Substitutions in a minibinder against an SRPBCC family protein

The target is an SRPBCC family protein from Rhodobacterales, possibly a single domain of the full protein. Its binding site is a largely hydrophobic helical surface, bordered by arginines and a neighboring pair of strands.

Target sequence: MQLTTREDIAAPIEAVFANIADFGWFERAAMRRGAEIVRTDTLQAPGVGMSWHAEFEYRGRERKADIDLTKYDPPEGMTLVMRAAGLDVEAVIELVAMSRTRTRMNITMEATPRTIPARLMIQSAKLAKTNIQNRYRRRIAEFCADLEERCQSRGF

Starting binder, 94 residues: GVIVGNRLIYREEGTNLHVEIEFDPVELKARLFLFDGDDLLRFVEIDVMTLDDKKDDPAQDNELALEDTNKDDGKLLVLEYDDNGEISKMWVEG

Predicted structure:
């Protein structure tokens, strides 16, 4: 199942990329929400092969996710793959400089089931695709508004 | 499968069996109704976030055995998948 969104950000592409690639910031944000998140690679610089293991509570149950950075193309984009709940979820982030001060962010998320239970979940989710897409768009718009503010407050 | 209203429907060829599926995206619950014609044979509600390997022992590579999250009567709704990833057979076990 695929979810797509496009958002315009009033910031230079380099500033936008620097903020979405600030993985330490996202790790700290996850920990503030009660997640345990650790690096599972040994790389000393950002790039393909960075990976994480996360453990968190959701709806009273312990959940786990493994995340891999599979494409890293500054300042134009990155791809992350998450494995959780029997799903592979690929997030493709693409940035386009519309001007020196404006960036367009395209985000595509694709969920592919790896297990029979996850297959039923994806088949069932077709019934609620519009609701899921609307919630996805709202959350990405909020993320991009916060991202724009961070880019502008950092002097970019 | 075929979407009719708020339900996804799969039919077993050569029978009157079909399963109808509803999904609640807020509660993350799937509701499955097994019918023989107009007769409801089995209802199962699953919390999709509680999928756990303790219930996987009788399943074949292409089968899914479902127990209702909220009750335990020793019965399972079993779904068989075809090579195209579609539900093709369905029955109650137990």
């Amino acid at each position: 199942m695929q979810l797509t969104t496009r958002e315009d950000i009033a910031a230079p592409i380099e500033a936008v990329f620097a903020n979405i690639a600030d993985f330490g910031w996202f790790e700290r944000a996850a920990m503030r929400r009660g997640a345990e998140i650790v690096r599972t690679d040994t790389l000393q610089a950002p790039g393909v092969g960075m990976s994480w293991h996360a453990e968190f509570e959701y709806r009273g149950r312990e959940r786990k996710a493994d995340i891999d950075l599979t494409k890293y193309d500054p300042p134009e984009g990155m791809t992350l793959v998450m494995r959780a709940a029997g799903l592979d979820v690929e997030a493709v982030i693409e940035l386009v400089a519309m001007s020196r001060t404006r960036t367009r962010m395209n985000i595509t998320m694709e969920a592919t089931p790896r297990t029979i239970p996850a297959r039923l979940m994806i088949q069932s989710a077709k019934l609620a695709k519009t609701n899921i897409q609307n919630r996805y768009r709202r959350r990405i718009a909020e993320f991009c508004a916060d991202l724009e503010e961070r880019c502008q407050s950092r002097g970019f | 499968g075929v979407i009719v209203g708020n339900r996804l429907i799969y039919r077993e060829e050569g029978t009157n069996l079909h399963v109808e599926i509803e999904f609640d995206p807020v509660e993350l619950k799937a509701r499955l109704f097994l019918f023989d014609g107009d007769d409801l044979l089995r209802f199962v509600e699953i919390d999709v976030m509680t999928l756990d390997d303790k219930k996987d022992d009788p399943a074949q590579d292409n089968e899914l055995a479902l127990e209702d999250t909220n009750k335990d009567d020793g019965k399972l709704l079993v779904l068989e998948y075809d090579d195209n990833g579609e539900i093709s057979k369905m029955w109650v076990e137990g």

At the start, binder F23 lies against target S124, A125, L127 and A128, while binder L64 covers target I116, P117 and L120. Binder Y10, Y81 and the G85 backbone hydrogen-bond to target Q123. Target R59, R61, R63 and R135 form a positively charged rim.

Every structure and binding outcome here comes from computation, not experiment. Each design is compared with the working design, the best so far, and all substitutions are in the binder.

Should E to Q at position 86 go into a round of affinity maturation? It is optional, as predicted binding seems unaffected. Both side chains only graze target Q123 from a loop, so the charge probably matters little. The starting binder remains the working design.

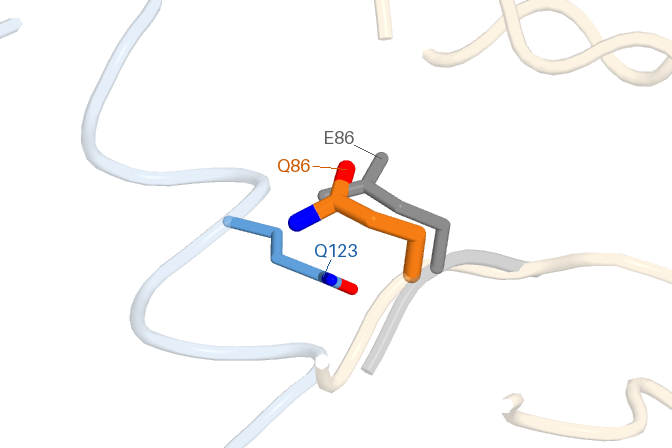
E to Q at position 86 beside target Q123, with the old side chain gray, the new one orange and the target blue. Throughout, dashed lines are the polar contacts of just the one model drawn; the text goes by what most predictions agree on, which may be fewer bonds.

Would D to P at position 61 be worth keeping? Yes, predicted binding improves, and P61 is carried forward. Neither residue does more than brush target I116, so direct contact does not explain the gain. Proline restricts the backbone and may settle this loop in a useful shape. Elsewhere, binder F23 and A30 gain contact with target M121, although binder Y81 loses its hydrogen bond to target Q123.

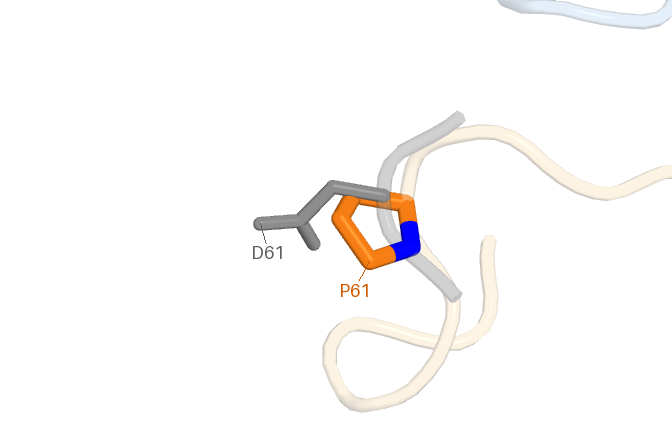
D to P at position 61, with no target residue near enough to be drawn.

Is binding preserved, improved or reduced following D to L at position 52? It is predicted to improve, and L52 joins the working design. In the binder's helix, D52 makes a salt bridge with target R63 and a hydrogen bond to the backbone of target A85. Leucine gives these up to nestle against target L87, A118 and M121. Covering this nonpolar patch appears to be worth more than the polar bonds, which must compete with water.

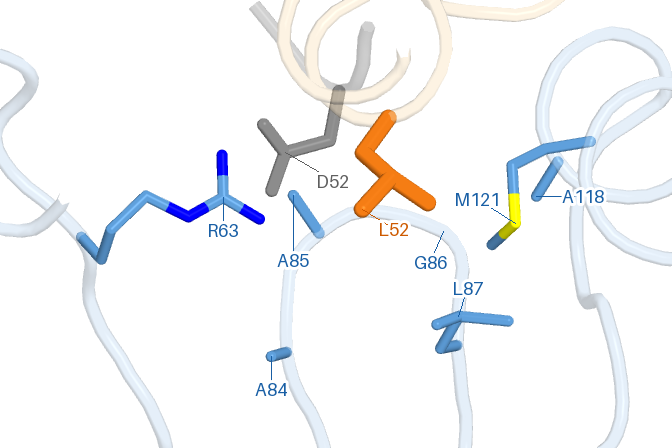
D to L at position 52, with target residues including R63, A85, L87, A118 and M121.

Should a design with Y to F at position 81 bind any differently from the working design? No, it is expected to bind about equally well, and Y81 stays. Without the hydroxyl, this strand residue still rests on target I116 but loses its hydrogen bond to target Q123 and its contact with R119. Binder Y10 and G85 also let go of target Q123, suggesting that these bonds add little net strength.

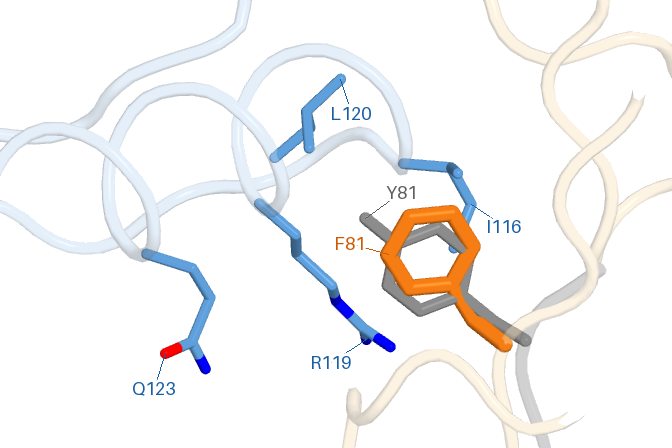
Y to F at position 81, with target I116, R119, L120 and Q123.

Does A to G at position 30 belong in affinity maturation? It is optional, since modelled binding hardly moves, and it is not taken up. Alanine only skims target S124 from its strand, and glycine makes no lasting contact, so there seems to be little to lose.

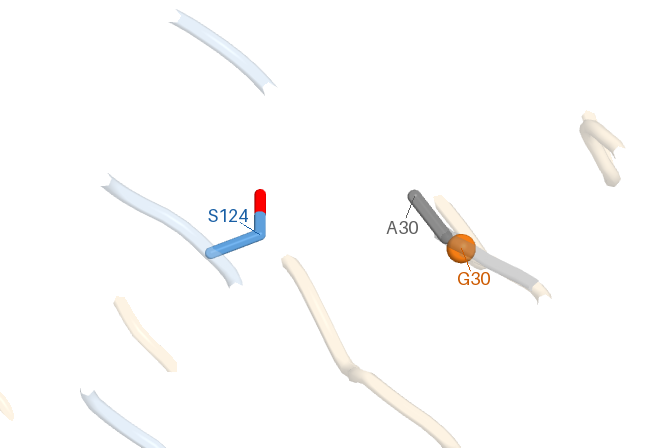
A to G at position 30, beside target S124.

If K to A at position 55 were adopted, would it be worth keeping? No, predicted binding declines, so K55 stays. The loop lysine scarcely reaches target P117, whereas alanine sits against target A85 and A118. Other contacts shift too: binder L52 leaves target A118, binder L32 leaves target L120, and binder M49 rearranges along the arginine rim. The new contacts may come at the price of better packing nearby.

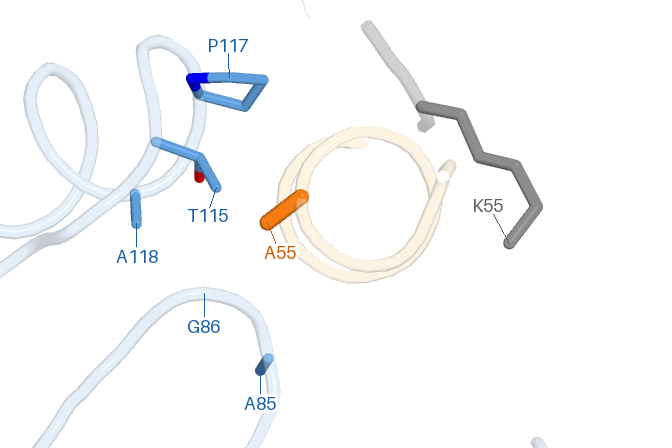
K to A at position 55, with the old binder laid onto the new pose near target A85, P117 and A118.

What happens to binding after P to D at position 25 together with A to I at position 30? It improves in the prediction, and both are carried forward. D25 keeps the loop's contact with target A128, loses that with N131, and replaces a backbone hydrogen bond to target R135 with a salt bridge. I30 reaches target M121 and S124, where alanine hardly touches. Charge pairing and fuller packing are both plausible causes, but their shares cannot be separated.

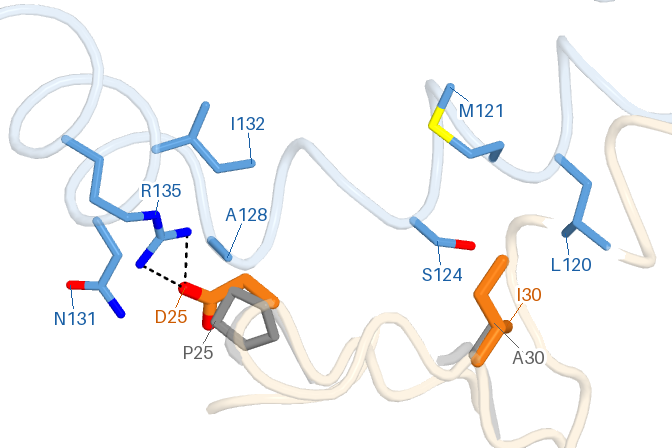
P to D at position 25 and A to I at position 30, with target residues including M121, S124, A128 and R135.

Should N to D at position 6, with D to V at position 56, bind better or worse than the working design? Neither: predicted binding is about the same, and the pair is set aside. Position 6 stays at the fringe of target L127. D56 touches target T115 and hydrogen-bonds to the I116 backbone, while valine leans on target P117, perhaps an even trade of polar for nonpolar contact.

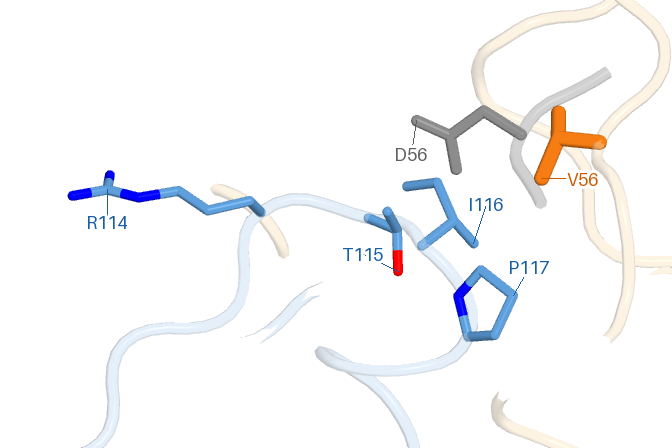
D to V at position 56, with target R114, T115, I116 and P117.

Should L to W at position 28 and L to M at position 51 go into affinity maturation? They are optional, with no clear effect on computed binding, and both leucines stay. L28 rests against target R59, but the larger tryptophan only grazes R59 and R135. Methionine holds on to target P117 and L120 while losing M121. New hydrogen bonds from binder D25 to target N131 and R135 may offset the lost packing.

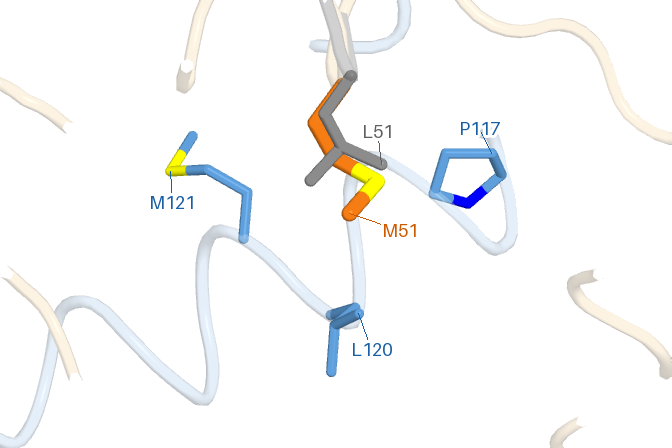
L to M at position 51, with target P117, L120 and M121.

Would I to Y at position 21 earn its place? No, modelled binding falls, and I21 is retained. Isoleucine sits on a strand just within reach of target L120, S124 and L127. Tyrosine presses on L120, but binder L79 loses that same residue, and binder Y10 and Y81 lose their bonds to target Q123. Similar losses are tolerated in other designs, so they are an incomplete explanation; the ring may also crowd its neighbors.

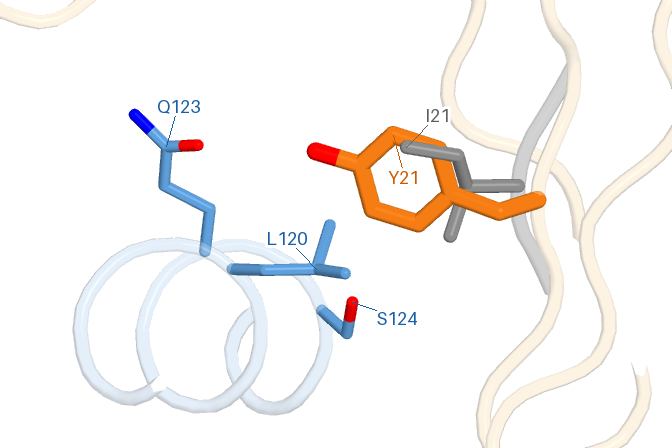
I to Y at position 21, with target L120, Q123 and S124.

Is binding preserved, improved or reduced by G to Q at position 85? It is predicted to be preserved, and G85 stays. Glutamine keeps the backbone hydrogen bond to target Q123 and adds both packing and a hydrogen bond with target R119. The cost of immobilizing a flexible side chain and stripping its water may cancel the benefit.

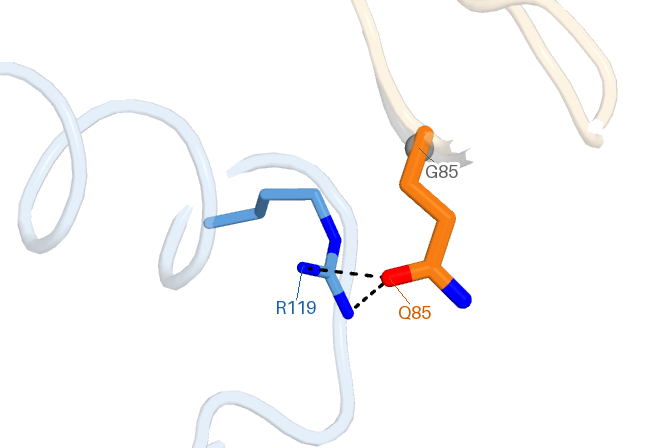
G to Q at position 85, beside target R119.

How should V to E at position 26, with M to F at position 49, compare with the working design? It is expected to bind about as well, and neither is kept. Valine hardly meets target R59, while E26 hydrogen-bonds to it through the backbone. Phenylalanine covers target Y58, R61 and R63 as methionine does, though the backbone bond to R63 goes. That surface appears to accept either large nonpolar side chain.

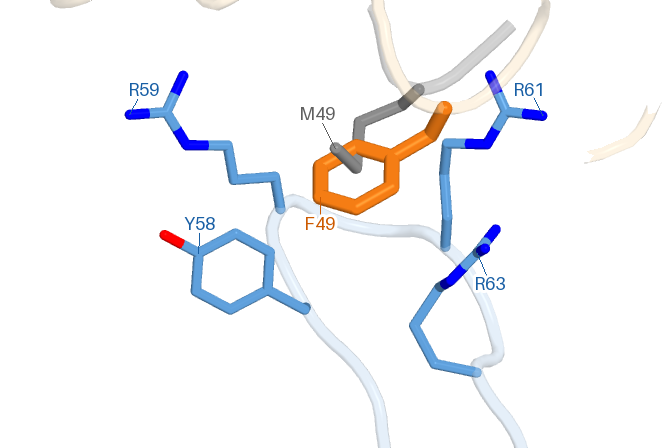
M to F at position 49, with target Y58, R59, R61 and R63.

Do L to I at position 8 and T to D at position 50 merit a place in affinity maturation? They are optional, as predicted binding is little changed, and the working design stands. Isoleucine keeps leucine's contact with target L127 but not Q123. Aspartate turns threonine's hydrogen bond with target R61 into a salt bridge, while binder D53 loses its own bridge to that arginine. One acid may simply replace another.

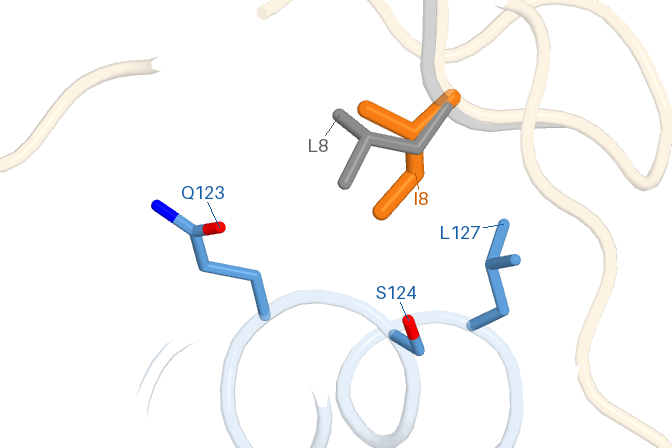
L to I at position 8, with target Q123, S124 and L127.

Taken alone, would V to E at position 26 be worth keeping? Not especially: computed binding barely changes, and V26 stays. Valine skirts target R59, and glutamate here only skirts target R59 and R135. Merely placing an acid near arginines seems insufficient.

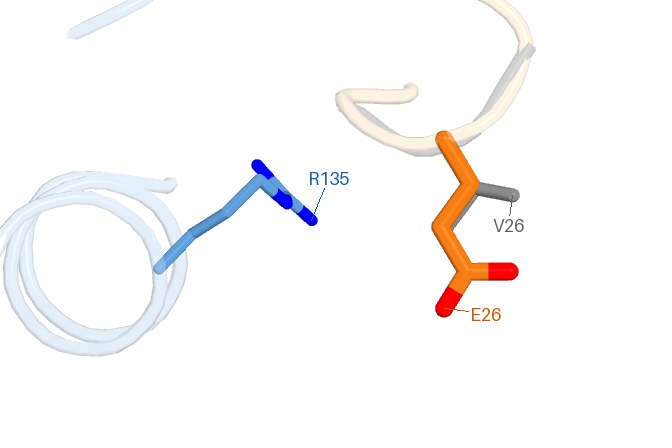
V to E at position 26, beside target R135.

Does binding hold, rise or fall with V to W at position 48 and I to K at position 87? It is predicted to fall, and both are dropped. The original residues touch the target only lightly. Tryptophan lies against target M121 and A125 and hydrogen-bonds to S124, while lysine bonds to target Q123. However, binder F23, L52 and L64 lose target A125, A118 and I116, respectively. The bulky ring may disturb that packing, or the charge may suit its nonpolar surroundings poorly; neither substitution can be blamed alone.

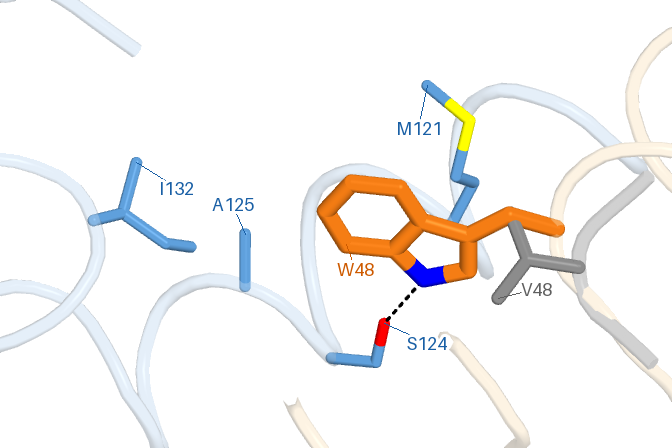
V to W at position 48, with target M121, S124, A125 and I132.

Should K to A at position 54 bind differently from the working design? No, the prediction is about the same, and K54 stays. Both loop residues touch target P117, suggesting that this contact needs neither lysine's length nor its charge.

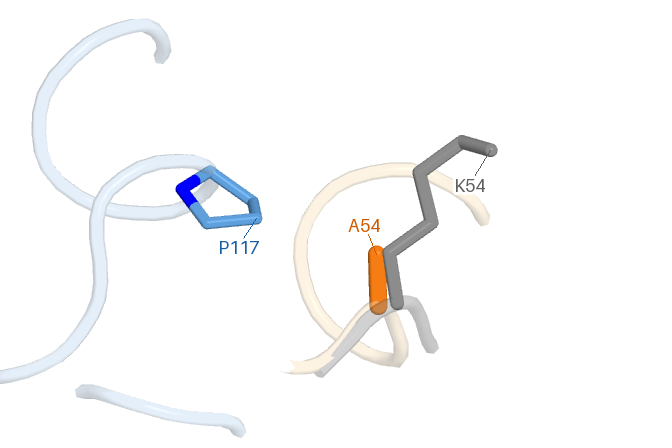
K to A at position 54, beside target P117.

Should T to W at position 50 and L to Y at position 66 enter affinity maturation? They are optional, as modelled binding seems unaffected, and neither is adopted. Tryptophan gives up threonine's hydrogen bond and only brushes target R61. Tyrosine covers target L120 as leucine does, while binder L79 loses contact with it. The added bulk appears to find little new surface.

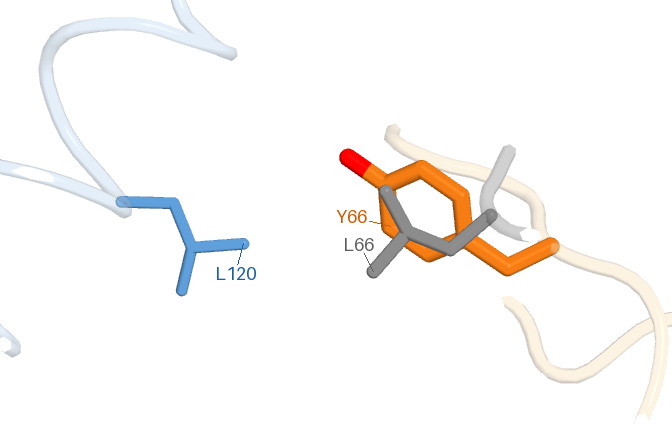
L to Y at position 66, beside target L120.

The best design overall combines P to D at position 25, A to I at position 30, D to L at position 52 and D to P at position 61. It is predicted to bind far better than the start, with a confidently modelled interface.

Final sequence: GVIVGNRLIYREEGTNLHVEIEFDDVELKIRLFLFDGDDLLRFVEIDVMTLLDKKDDPAQPNELALEDTNKDDGKLLVLEYDDNGEISKMWVEG

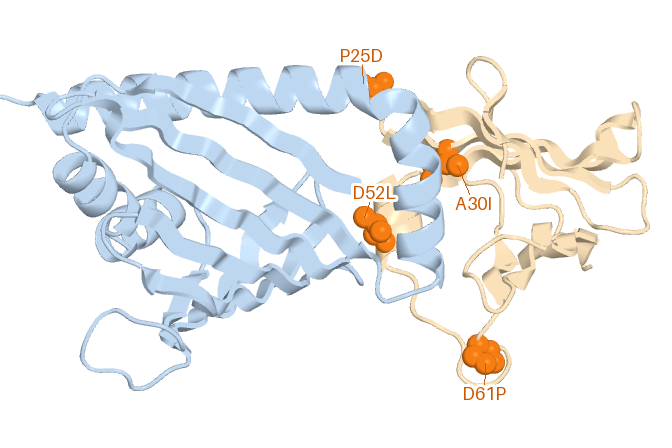
The final complex, with the target pale blue, the binder pale orange and side chains that differ from the start as orange spheres.

The predictions favor a binder that covers the target's helical surface with well-fitted nonpolar side chains. Binder F23, I3 and L8 gather around target L127, and binder L51, L64, L66 and L79 around target L120. Leucine is preferred to aspartate at position 52, facing target A118 and M121, and proline is preferred at position 61, possibly for loop shape. Isoleucine at position 30, against target M121 and S124, is favored jointly with aspartate at position 25, paired with target R135.

Along the rim, binder position 49 accepts methionine or phenylalanine, and binder D47 and D53 supply acids for target R61 and, in D53's case, R63. Adding or removing peripheral hydrogen bonds generally changes predicted binding little. The predictions argue against alanine at position 55, tyrosine at position 21, and tryptophan at position 48 combined with lysine at position 87, each of which gains local contacts while existing packing is lost elsewhere.